User: The target is the hydrogenase assembly chaperone HypC/HupF: MCVAVPAEVLEIKEGNIGLVDYGNLKQEVRLDLVDVKVGEYVLVHVGFAIQRLSREEGLETLEIFKQVYAALEE

The starting antibody Fv, numbered sequentially along each chain, is: VH: EVQLLESGGGLVQPGGSLRLSCAASGFTFSDFHMAWVRQAPGKGLEWVSRIQAVSGMTHYADSVKGRFTISRDNSKNTLYLQMNSLRAEDTAVYYCAGEKHVYSGSTTRTPFGIEIHWGQGTLVTVSS VL: DIQMTQSPSSLSASVGDRVTITCRASQSVEEFLAWYQQKPGKAPKLLIYKASNLQTGVPSRFSGSGSGTEFSLTISGLQPDDFATYYCQQDLRAPFTFGQGTKVEIK

Modelled complex:
């Protein structure tokens, strides 16, 4: 999709691979560019996490995007 | 005590509309992704729709897209399903469900857990 | 959409039996498959998530295995409480489709 949304980090695997969840899709992404923990959020670009958000920051960011994401689904 | 309680089911004619509600208690509703799953009498489970926690992004099965709208009101701990242009094949028990991922401890290697809650369903009958 | 096909549609078994139910996906769902148990008039109950992880409070006689397109649920030492209908559901991407169900009946 062309709309970026913070993804929740569910699992960190060997080789700096993270399992992330957008809600509608789970995906493996590269974590080489960020230092992140499970339960935190990331922004993903071209298969890489490019920005780490703490859990609190991720939830706040999702709240800000709430109206935009709802409009795009309609 | 955790509870999800659906309401608003009933008998409706084809082409009609109905609004289902699902009242939540005993857990932090705003943390949960919420979904509707339906089951036609004597048939299997069918995923209908989901609304994500916080972001509010929504997704629908193709069979209901454009006719059903999922929404939530976190201040009332309530999930909704607006059903328009109802058809006979929409006849089913509608279940409300909520889930979130749970992380134990600080470890990066432990598989995530799931907290999940289901309601007991509300019957929607679409018949002439 | 990813189609989920369960086998068998029904089976008869006795208390103490080992039973295996299979679920096939029309395309890879990786490891993102859940198993549910449902009894008549009740909501589904999650047994297994991520193919093989046992949900809290579920007896250890339940186990799941598989990845990609082929998955199985095994009940080792069937108990009276286990006579129910079982559903797989893929959890990789929306729409999160269910299998058609497998009814486990007492012989």

All structures and binding outcomes here are computed, not measured.

Is the H:G56I variant a better binder than the starting design?

Advisor: No, they are predicted to be on par. In CDR-H2, glycine makes no steady contact. Isoleucine reaches the target's helical K66 (target residues carry no prefix), but H:S55 loses L62, possibly offsetting that. The starting design remains the reference.

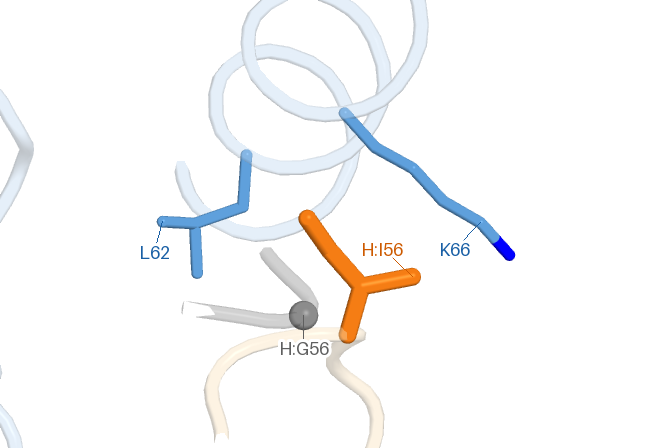
H:G56I beside target L62 and K66, with the old side chain gray, the new one orange and target residues blue. Throughout, dashed lines are the polar contacts of just the one model drawn; the text follows the consensus of the predictions, so the two can differ.

User: Should I expect L:F32Q to boost binding?

Advisor: Yes, a boost is predicted, and this becomes the reference. The CDR-L1 phenylalanine lies against L19 and K26; glutamine keeps only K26. Elsewhere, H:R50 gains a hydrogen bond to the G23 backbone, though L:E30 nears the like-charged E28. A flexible polar side chain may suit the lysine's surroundings better.

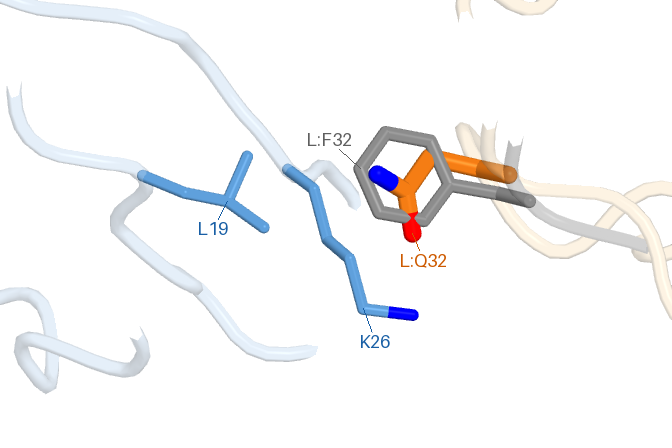
L:F32Q with target L19 and K26.

User: After L:A94G, does the binder attach better?

Advisor: No, it is modelled to attach about as before. This CDR-L3 position keeps its backbone hydrogen bond to N24 but stops packing against it, and L:R93 loses L25. The methyl group seems dispensable.

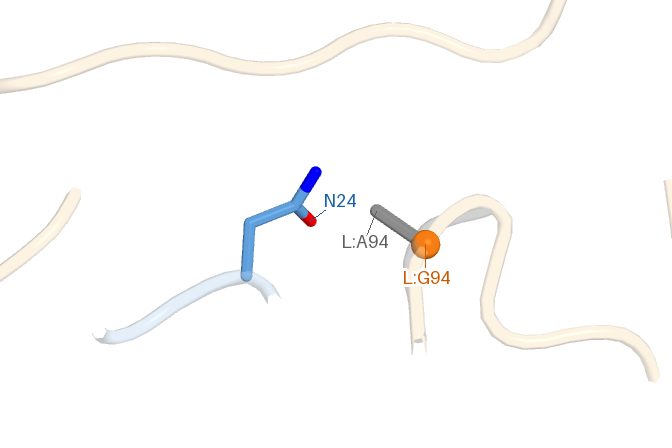
L:A94G with target N24.

User: Does H:M57W/L:F96E sacrifice binding strength?

Advisor: Yes, predicted strength falls. In CDR-H2, tryptophan trades methionine's F65 contact for V5 and Y69. In CDR-L3, glutamate loses phenylalanine's packing against N24, and the H:R50 bond to G23 disappears. Either substitution could be responsible.

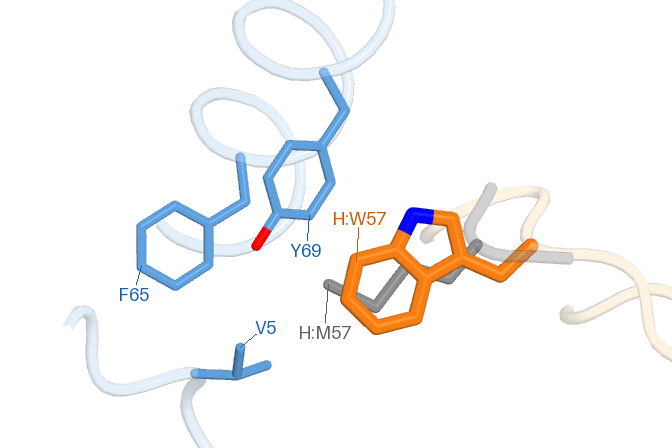
H:M57W with target V5, F65 and Y69.

User: Is the L:F96W variant a better binder than the reference?

Advisor: No, the predictions put them level. Tryptophan covers N24 as phenylalanine does, although L:A94 stops packing there. The larger ring appears tolerated without adding anything.

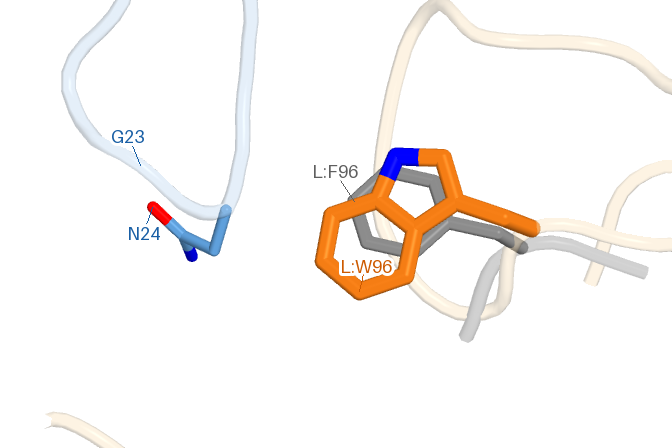
L:F96W with target G23 and N24.

User: Should I expect a boost from H:Q52N/H:Y103N?

Advisor: No, expect a large decline. In CDR-H3, H:Y103 hydrogen-bonds to E8 and rests on E8, L10, V38 and G39; asparagine retains only V38. In CDR-H2, the shortened H:N52 loses G23, and H:V54 loses L62. Both substitutions shorten their side chain's reach, and their effects cannot be separated.

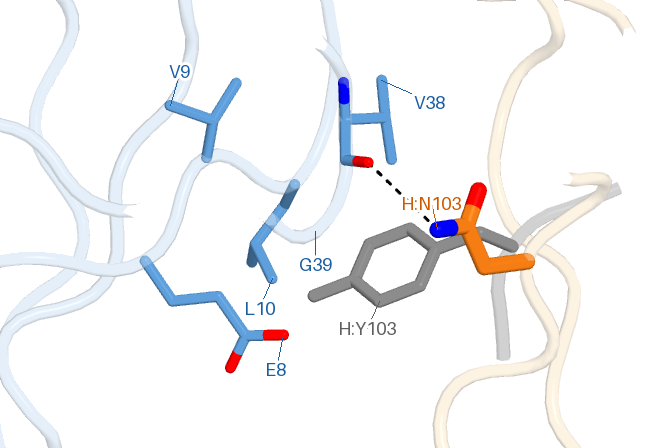
H:Y103N with target E8, L10, V38 and G39.

User: Does the binder attach better with H:S55Q/H:G105D?

Advisor: No, it is predicted to attach less well. Position H:55 swaps packing against L62 for a backbone hydrogen bond to K66, and H:V54 also loses L62. CDR-H3 position 105 only grazes V38, before and after. Uncovering the hydrophobic L62 may contribute.

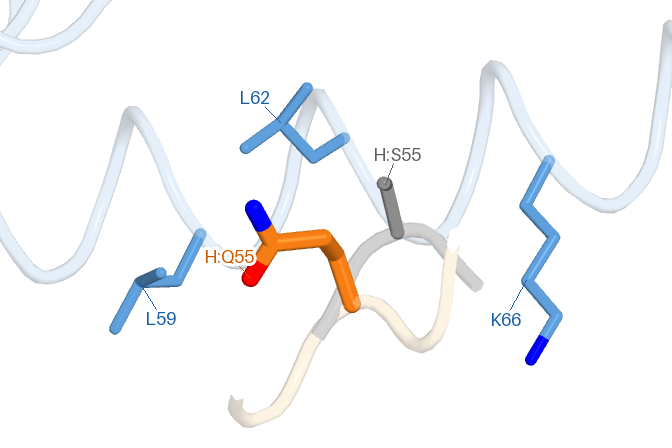
H:S55Q with target L59, L62 and K66.

User: Does H:S55F cost binding strength?

Advisor: No, computed strength is preserved. Phenylalanine keeps serine's L62 contact and adds P6 and Y41, while L:Q32 gains a hydrogen bond to K26. H:V54 loses L62, however, and the wider coverage brings no net benefit.

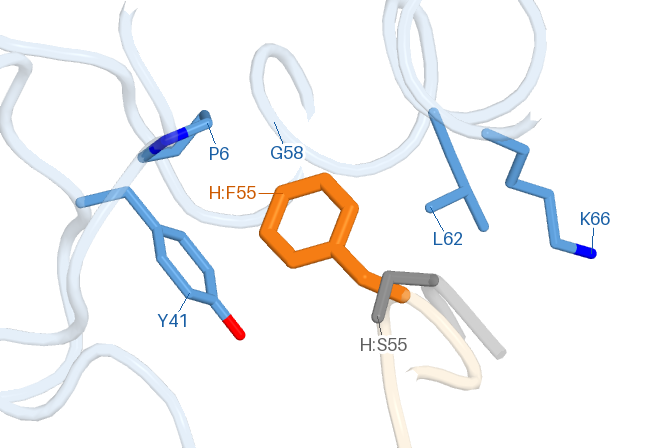
H:S55F with target P6, Y41 and L62.

User: Is the L:D91E/L:L92N variant a better binder?

Advisor: No, it is predicted to be poorer. Both CDR-L3 positions keep their backbone bonds to K26, but glutamate loses aspartate's salt bridge and asparagine loses leucine's packing. Asparagine adds a bond to the K26 backbone and L:E31 pairs with K13, apparently too little to replace the grip on the lysine.

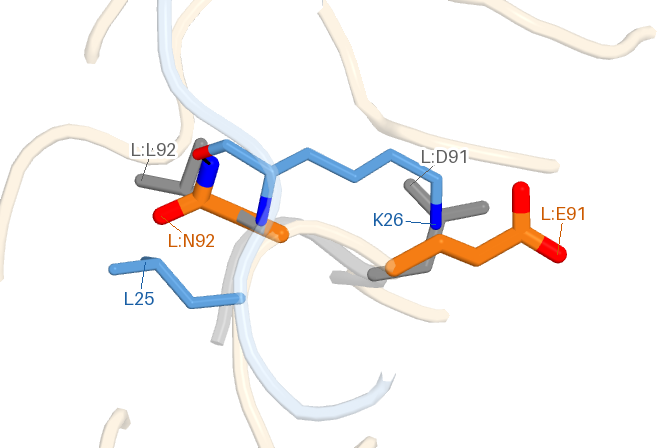
L:D91E/L:L92N with target L25 and K26.

User: Should I expect L:L92D/L:F96E to improve binding?

Advisor: No, expect a steep decline. Aspartate keeps the backbone bond to K26 but loses the packing. Glutamate gives up N24 and merely brushes G23, whose bond to H:R50 disappears. Replacing two hydrophobic side chains with acids probably strips cover from this loop, near already acidic target residues.

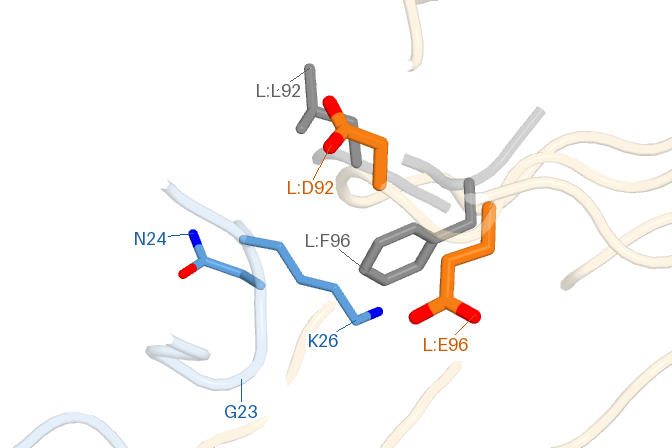
L:L92D/L:F96E with target G23, N24 and K26.

User: With L:L92H, does the binder attach better?

Advisor: No, modelled attachment is weaker. Histidine keeps the backbone bond, adds another to the K26 backbone and packs against L25 instead of K26. CDR-L1 gains contacts with E28, K13 and L19, while H:R50 loses G23. This lone substitution suggests that leucine's nonpolar contact with K26 matters more than extra hydrogen bonds.

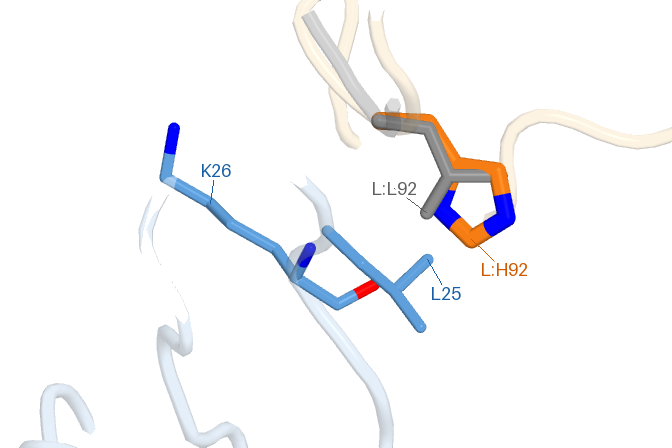
L:L92H with target L25 and K26.

User: Does H:Y103H sacrifice binding strength?

Advisor: Yes, a loss is predicted. Histidine only skims V38, giving up the E8 hydrogen bond and tyrosine's broad packing. H:F112 picks up E11, and H:V54 loses L62. A smaller ring seems unable to span this patch.

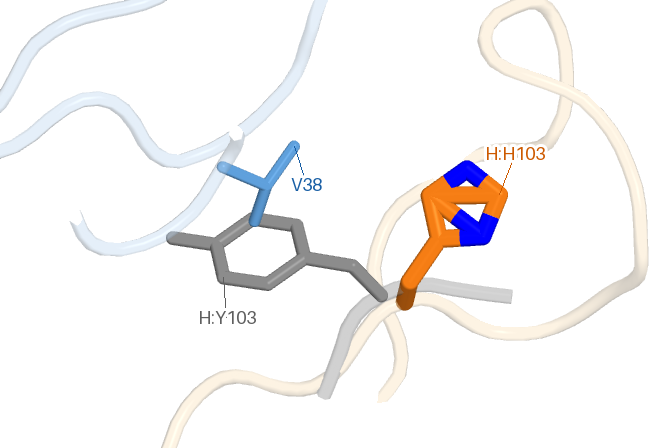
H:Y103H with target V38, the old binder laid onto the new pose.

User: Is the H:S55L/L:F96Y variant better than the reference?

Advisor: No, it is computed to bind more poorly. Leucine keeps L62 and adds Y41; tyrosine keeps N24 and adds a hydrogen bond to the G23 backbone. These contacts do not explain the decline.

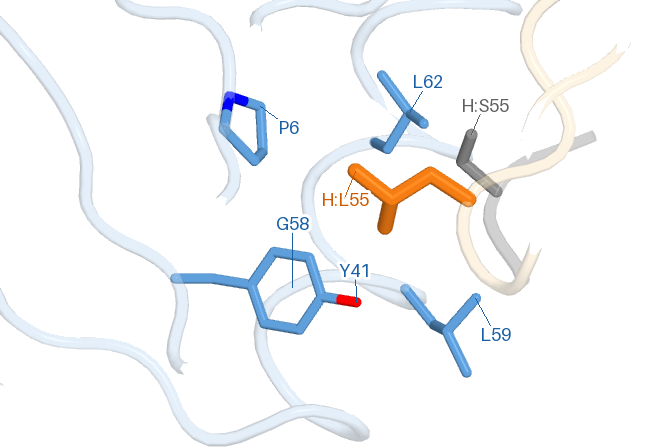
H:S55L with target Y41, L59 and L62, the old binder laid onto the new pose.

User: Should I expect H:F112Y/L:A94T to boost binding?

Advisor: Yes, a boost is expected, and this becomes the reference. In CDR-H3, tyrosine rests on L10 as phenylalanine does. Threonine preserves alanine's backbone bond and packing with N24. Each adds a hydroxyl, but the unchanged contacts reveal neither the cause nor which substitution helps.

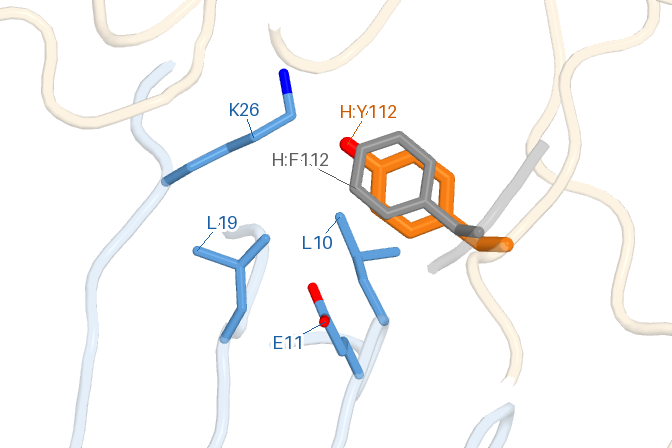
H:F112Y with target L10, E11, L19 and K26.

User: After H:S55P/H:Y103I, does the binder attach better?

Advisor: No, predicted attachment weakens. Proline packs against L62 and K66, which serine only grazes in this reference. Isoleucine keeps V38 and G39 but loses E8 and L10, consistent with the other tyrosine replacements. H:Q52 also loses its bond to the Y22 backbone, H:V54 loses E63 and L:F96 loses N24, so proline may share the cost.

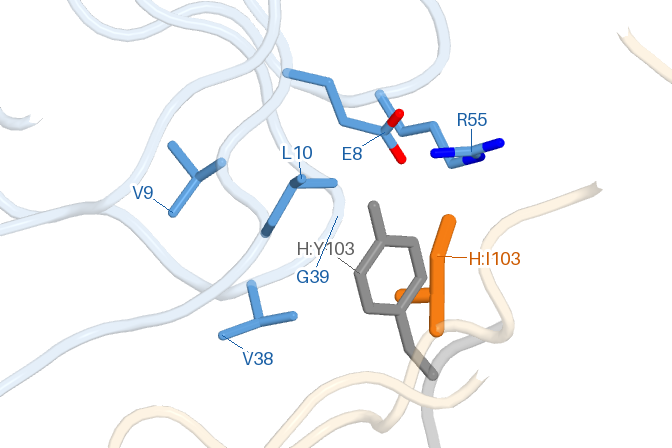
H:Y103I with target E8, L10, V38 and G39.

User: Does H:H101R/L:E30V sacrifice binding strength?

Advisor: No, predicted strength holds. In CDR-H3, arginine keeps histidine's L10 contact and forms salt bridges with E8 and D21, but approaches the positive K26. Valine removes the like-charge pairing with E28, only brushing it and K13. L:Q32 gains a bond to K26, while H:Q52 loses Y22 and L:F96 loses N24. Gains and losses may cancel.

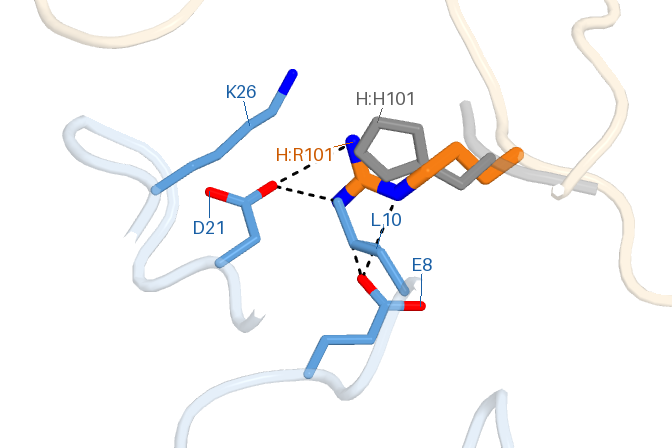
H:H101R with target E8, L10, D21 and K26.

User: Which design is best overall?

Advisor: The one carrying L:F32Q and H:F112Y/L:A94T. It is predicted to bind far better than the start, with moderate confidence in the modelled interface: VH: EVQLLESGGGLVQPGGSLRLSCAASGFTFSDFHMAWVRQAPGKGLEWVSRIQAVSGMTHYADSVKGRFTISRDNSKNTLYLQMNSLRAEDTAVYYCAGEKHVYSGSTTRTPYGIEIHWGQGTLVTVSS VL: DIQMTQSPSSLSASVGDRVTITCRASQSVEEQLAWYQQKPGKAPKLLIYKASNLQTGVPSRFSGSGSGTEFSLTISGLQPDDFATYYCQQDLRTPFTFGQGTKVEIK

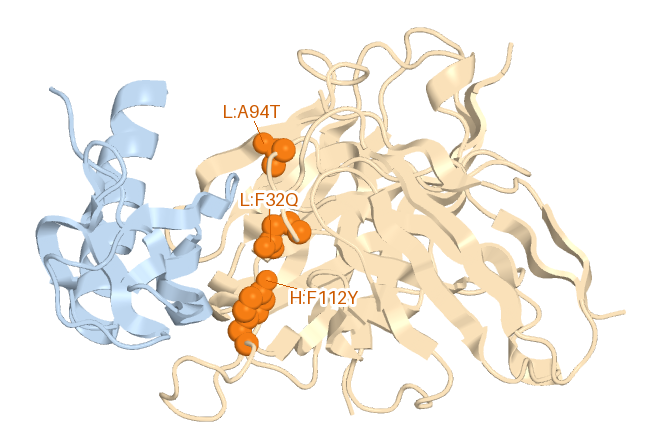
The final complex, with the target pale blue, the binder pale orange and side chains differing from the start as orange spheres.

User: What does this target want from a binder?

Advisor: The predictions favor a firm hold on two patches. Across E8, L10, V38 and G39, they favor tyrosine at H:103, combining a broad ring with a hydrogen bond. On the G23–K26 loop, they favor CDR-L3 backbone bonds, aspartate at L:91 for the salt bridge, leucine at L:92 and phenylalanine or tryptophan at L:96. Glutamine is preferred to phenylalanine at L:32, and H:Y112 with L:T94 is favored as a pair.

They argue against smaller side chains at H:103, polar ones at L:92 and, from paired substitutions only, glutamate at L:96. Extra bulk at H:55–57, facing the target's helix, brings no predicted gain in the variants tried.